# Designing a nanobody against an EthD domain-containing protein

Target, an EthD domain-containing protein from Sphingomonadales: MQIKVIYCLTRKEGISRDSFQTYWRGRHAGLVKERAEAIGMVRYVQSHSYDTAMNGAMAAARGGLDGYDGVMEGWWDSEEQAMAALTSPEGQKAMADLLDDEGEFIDFARSPIFMTHEHVIC

Starting nanobody: QVQLQESGGGLVQPGGSLRLSCAASGSDFEIYTMGWYRQAPGKQREQVATIYKSGRADYADSVKGRFTISRDNAKNTVYLQMNSLKPEDTAVYYCNAALAVPLDGGGNSWGQGTQVTVSS

The site is mostly helical. Target Leu86, Met95, Leu99 and Phe108 offer hydrophobic surface, alongside charged target residues such as Lys93, Asp97 and Asp100. The nanobody initially meets it through Ile31 in CDR1; Tyr52, Lys53, Ser54 and Arg56 in CDR2; and Ala100, Val101 and Leu103 in CDR3.

All structures and outcomes here are computed, not measured. Numbering is sequential along each chain, and residues belong to the nanobody unless marked as the target's. Each trial modifies the best design so far, called the parent.

## Trial 1

What does Ile31→Val + Tyr52→Trp do to binding?

The pair brings a predicted gain and is carried forward. Val31 rests against target Lys93, as isoleucine did. Trp52 keeps tyrosine's contacts with target Asp100 and Phe108 and also reaches target Leu99. That added packing may outweigh the loss of Arg56's salt bridge to target Asp100 and Val101's backbone hydrogen bond to target Gln92, though neither swap is tested alone.

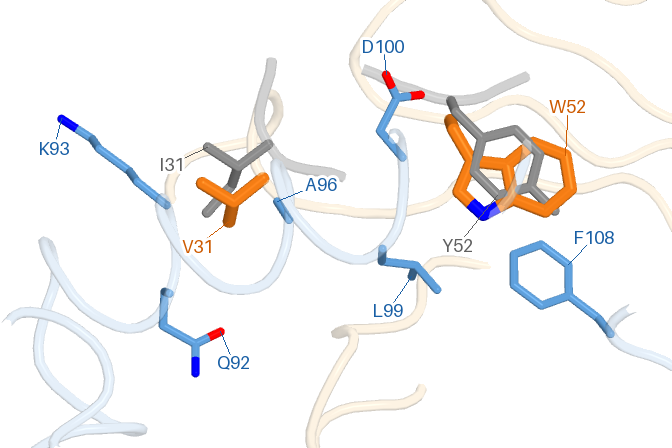
Tyr52→Trp + Ile31→Val, with old side chains gray, new ones orange, and target residues, including Lys93, Leu99, Asp100 and Phe108, blue. Throughout, dashed lines are the polar contacts of just the one model drawn; the text goes by what most predictions agree on, which may be fewer bonds.

## Trial 2

How does Trp52→Asn fare?

It is predicted to bind worse, so the parent stays. Tryptophan lay against target Leu99, Asp100 and Phe108, a surface that a small polar amide probably cannot cover. The variant has no reliable modelled placement.

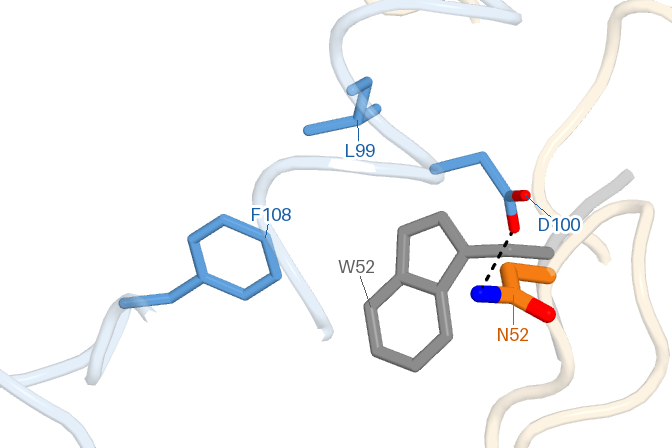
Trp52→Asn beside target Leu99, Asp100 and Phe108.

## Trial 3

What follows from Trp52→Tyr + Lys53→Ser + Ser54→Arg + Ala98→Arg?

The combination is computed to be favorable and becomes the parent. Tyr52 covers the same residues as tryptophan. Ser53 replaces a salt bridge to target Asp97 with a hydrogen bond, and nestles against target Ala96, bonding to its backbone.

Where Ser54 hydrogen-bonded to target Asp100, Arg54 lies along target Asp97 and Asp100, and the backbone of positions 54–56 now bonds to the latter. Arg98 makes no lasting contact. A closer CDR2 fit may explain the gain, but no single swap can be credited.

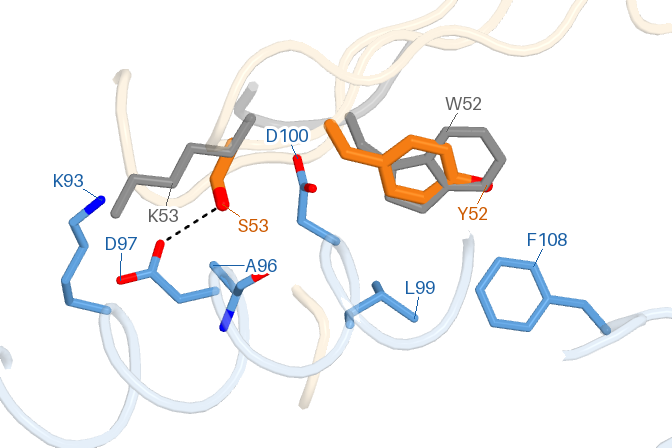
Trp52→Tyr + Lys53→Ser near target Ala96, Asp97, Leu99 and Asp100.

## Trial 4

How does Ala100→Gly + Val101→Thr compare with the parent?

It gives a large predicted loss and is dropped. Ala100 touched target Met95 and Leu99, while Val101 touched target Leu86 and Met95 and bonded through its backbone to target Gln92. The variant cannot be placed confidently. Removing a methyl group and introducing a hydroxyl probably suits this hydrophobic patch poorly.

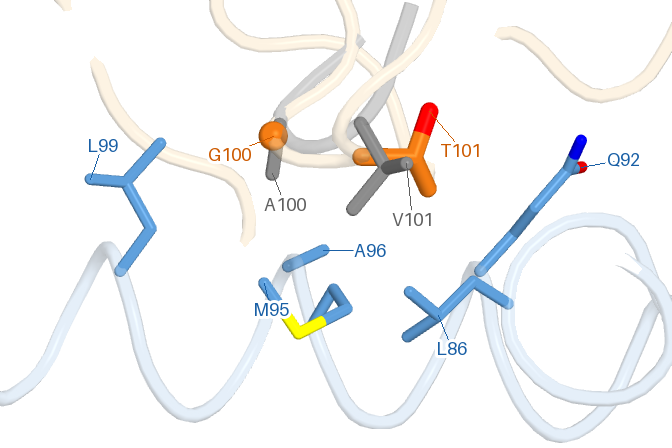
Ala100→Gly + Val101→Thr with target Leu86, Gln92, Met95 and Leu99.

## Trial 5

What happens with Tyr52→Met + Gly55→Val + Arg56→Gly + Leu103→Pro?

This variant is predicted to bind far more weakly, and the parent stands. The swaps remove the ring on target Leu99, Asp100 and Phe108, the arginine on target Gly103 and the leucine on target Thr87. Valine may also crowd the backbone where Gly55 bonded to target Asp100. No dependable pose emerges, and the four effects cannot be separated.

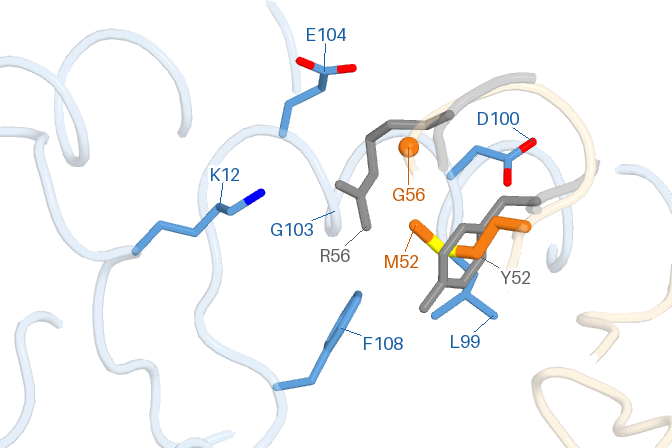
Tyr52→Met + Arg56→Gly with target Leu99, Asp100, Gly103 and Phe108.

## Trial 6

Which way does Leu99→Gly + Leu103→Pro move binding?

The pair is predicted to impair binding greatly and is set aside. Gly99 gives up leucine's contact with target Gln92, and Pro103 leaves target Thr87, only grazing target Met83. Ser53 also loses its packing on target Ala96 and its bond to target Asp97. Both swaps alter backbone flexibility, so a reshaped CDR3 may shift the wider interface.

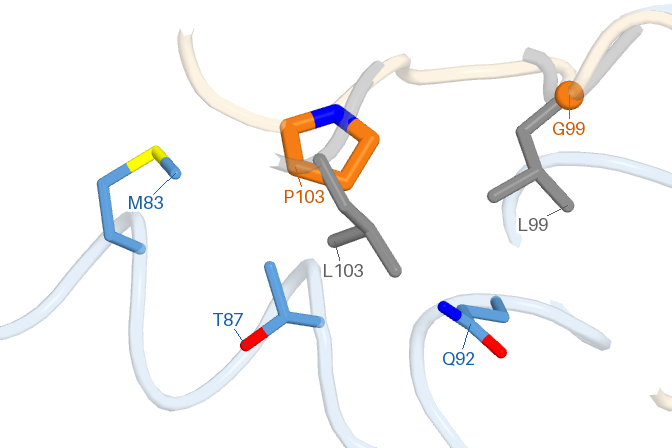
Leu99→Gly + Leu103→Pro near target Met83, Thr87 and Gln92.

## Trial 7

What is the effect of Ser53→Gly + Leu103→Met?

The result is a predicted loss, and neither swap is kept. Met103 sits on target Thr87 as leucine did, but Gly53 loses serine's hold on target Ala96 and Asp97 and merely brushes target Asp100. Although Arg54 gains a salt bridge to target Asp97, Gly55 and Arg56 lose their backbone bonds to target Asp100. A looser CDR2 is a plausible cause.

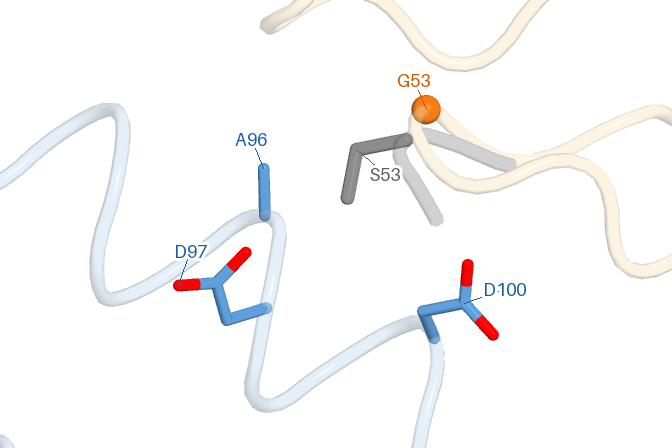
Ser53→Gly beside target Ala96, Asp97 and Asp100.

## Trial 8

How does the design respond to Arg54→Tyr + Gly55→Ala?

The pair is computed to be strongly unfavorable and is discarded. In the parent, Arg54 lies along target Asp97 and Asp100, and both positions bond to the latter through the backbone. The variant's placement is uncertain. Losing a positive charge beside acidic residues may hurt, as may restricting glycine's backbone freedom.

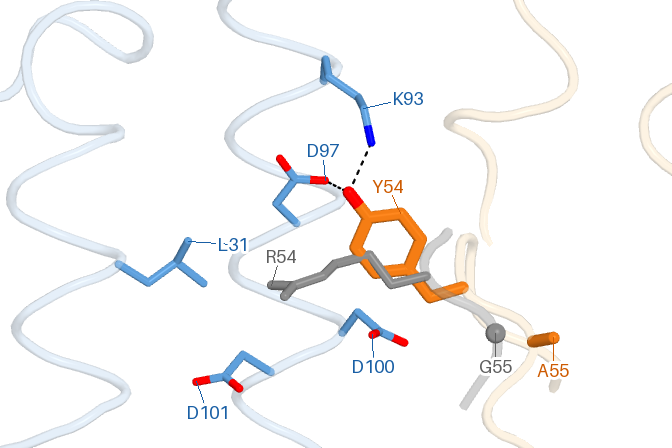
Arg54→Tyr + Gly55→Ala with target Asp97, Asp100 and Asp101.

## Trial 9

What comes of Asp28→Asn + Asp58→Glu?

The design is predicted to bind better, and both swaps are kept. Position 28 makes no steady contact before or after. The longer Glu58 just reaches target Phe108, and Ser53 gains a backbone hydrogen bond to target Asp100. These small changes do not clearly explain the gain.

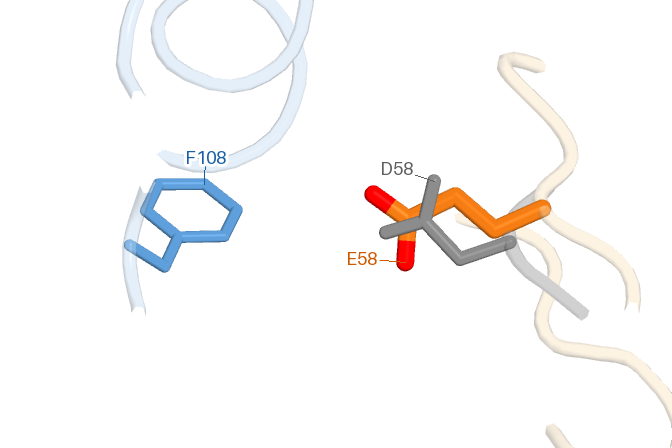
Asp58→Glu beside target Phe108.

## Trial 10

What does Ser53→Asp do on its own?

It is predicted to improve binding and joins the parent. Asp53 keeps serine's packing on target Ala96 and its bond to the backbone of target Asp97, and adds a salt bridge to target Lys93. Arg54 gains salt bridges to target Asp100 and Asp101.

These charge pairs appear to outweigh two costs: Asp53 sits near the like charges of target Asp97 and Asp100, and several hydrogen bonds disappear, including those from the backbone of positions 53–56 to target Asp100.

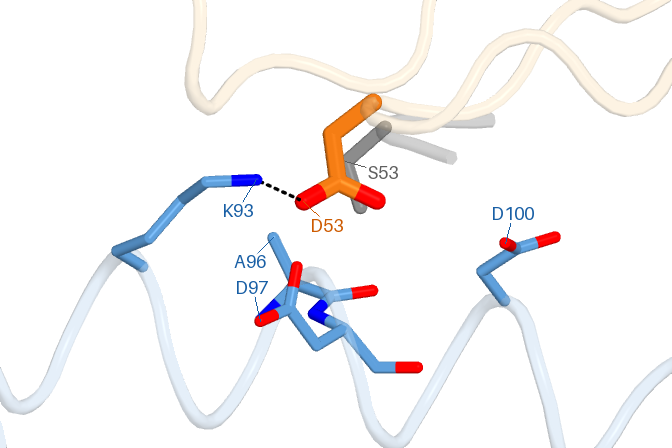
Ser53→Asp among target Lys93, Ala96, Asp97 and Asp100.

## Trial 11

Where does Arg56→Gln + Ala100→Pro leave binding?

A large predicted loss follows, so the parent is retained. Neutral glutamine cannot reproduce Arg56's salt bridges to target Asp100 and Glu104, and proline may distort the loop where Ala100 met target Met95 and Leu99. Either could be responsible, and the new contacts cannot be reliably modelled.

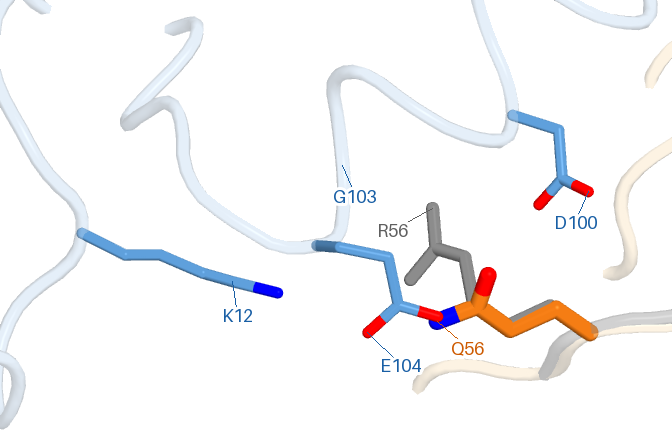
Arg56→Gln, overlaid on the parent's pose, with target Lys12, Asp100, Gly103 and Glu104.

## Trial 12

How does Arg54→Ser + Leu103→Ile turn out?

It is predicted to bind more weakly and is not adopted. Ser54 offers a hydrogen bond to target Asp100 in place of salt bridges to target Asp100 and Asp101. Ile103 contacts target Gln92 instead of target Met83, Leu86 and Thr87, and Arg56 comes off target Gly103. Poorer charge pairing and displaced packing may both contribute.

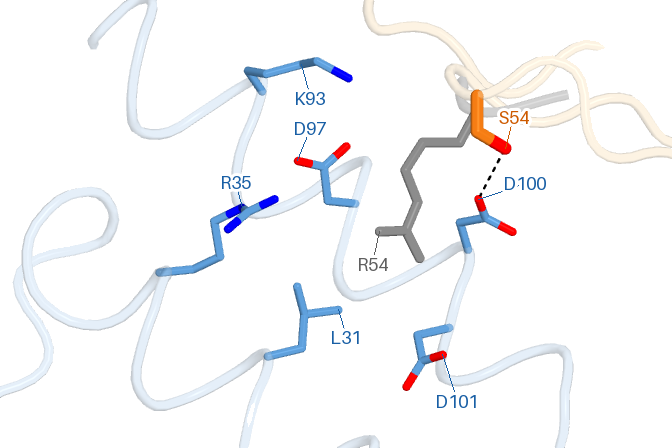
Arg54→Ser near target Arg35, Asp97, Asp100 and Asp101.

## Trial 13

What results from Val31→Ala + Thr33→Asp?

The variant is predicted to bind much worse, leaving the parent in place. Val31 rested on target Gln92 and Lys93, and Thr33 skimmed target Leu99. Alanine offers less packing surface, and aspartate may put a charge against a hydrophobic side chain, though there is no trustworthy pose to confirm either idea.

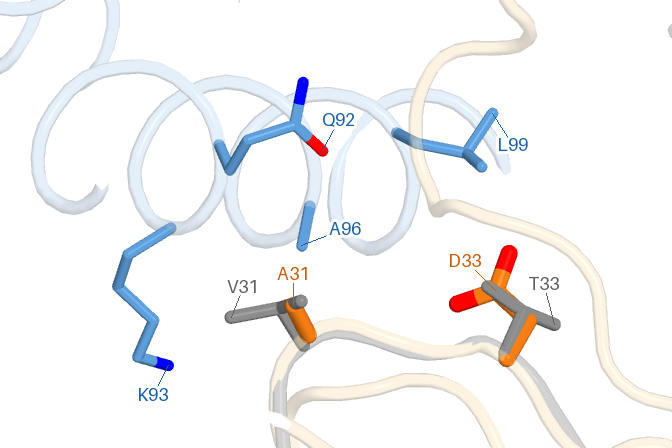
Val31→Ala + Thr33→Asp, overlaid on the parent's pose, with target Gln92, Lys93 and Leu99.

## Trial 14

How does Tyr52→Asn affect this parent?

The swap is computed to be highly unfavorable, and tyrosine stays. Its ring lay against target Leu99 and Asp100, whereas the variant finds no convincing placement. Asparagine has now fallen short of both tryptophan and tyrosine, suggesting that this position needs a broad packing surface.

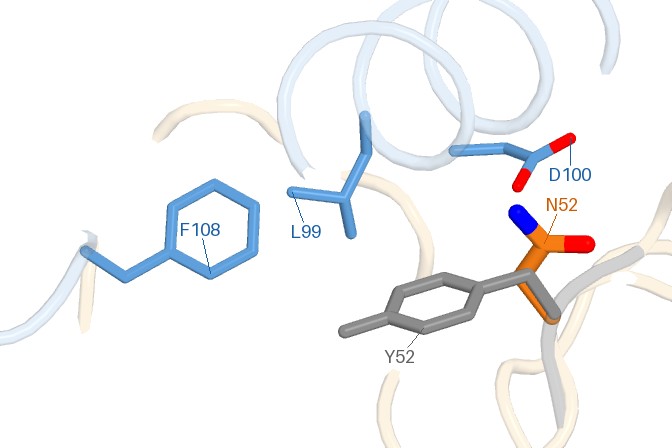
Tyr52→Asn, overlaid on the parent's pose, with target Leu99, Asp100 and Phe108.

## Trial 15

What does Arg56→Pro change?

It causes a large predicted loss and is rejected. Despite nearby target Lys12, arginine formed salt bridges to target Asp100 and Glu104, bonded to the former's backbone and lay against target Gly103. The variant's pose is unresolved, but proline lacks that charge and reach and may also bend CDR2.

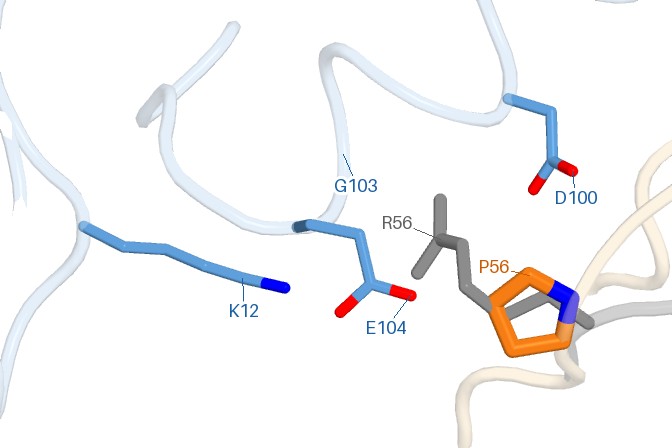
Arg56→Pro, overlaid on the parent's pose, with target Lys12, Asp100, Gly103 and Glu104.

## What this target wants from a binder

The best design overall comes from trial 10: QVQLQESGGGLVQPGGSLRLSCAASGSNFEVYTMGWYRQAPGKQREQVATIYDRGRAEYADSVKGRFTISRDNAKNTVYLQMNSLKPEDTAVYYCNARLAVPLDGGGNSWGQGTQVTVSS

It carries Asp28→Asn + Ile31→Val + Lys53→Asp + Ser54→Arg + Asp58→Glu + Ala98→Arg. It is predicted to bind far more tightly than the starting nanobody, with a confidently modelled interface.

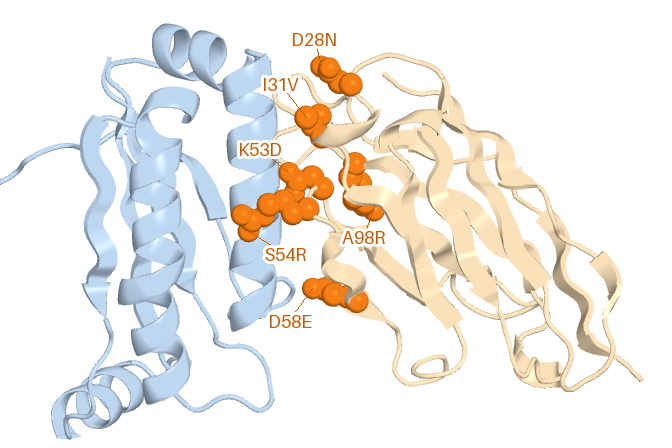
The final complex, with the target pale blue, the nanobody pale orange and side chains that differ from the start as orange spheres.

The predictions favor a CDR2 that combines an aromatic ring with matched charges. Tyrosine or tryptophan at 52 covers target Leu99 and Asp100, aspartate at 53 pairs with target Lys93, and arginines at 54 and 56 engage target Asp100, Asp101 and Glu104. They also favor nonpolar packing nearby: Val31 on target Gln92 and Lys93, Ala100 and Val101 around target Met95, and Leu103 on target Met83, Leu86 and Thr87.

The predictions argue most directly against asparagine at 52 and proline at 56. Combined swaps suggest, less certainly, avoiding replacements for Gly55, neutral residues in place of either CDR2 arginine, glycine at 53, aspartate at 33, and glycine or proline at CDR3's contact positions.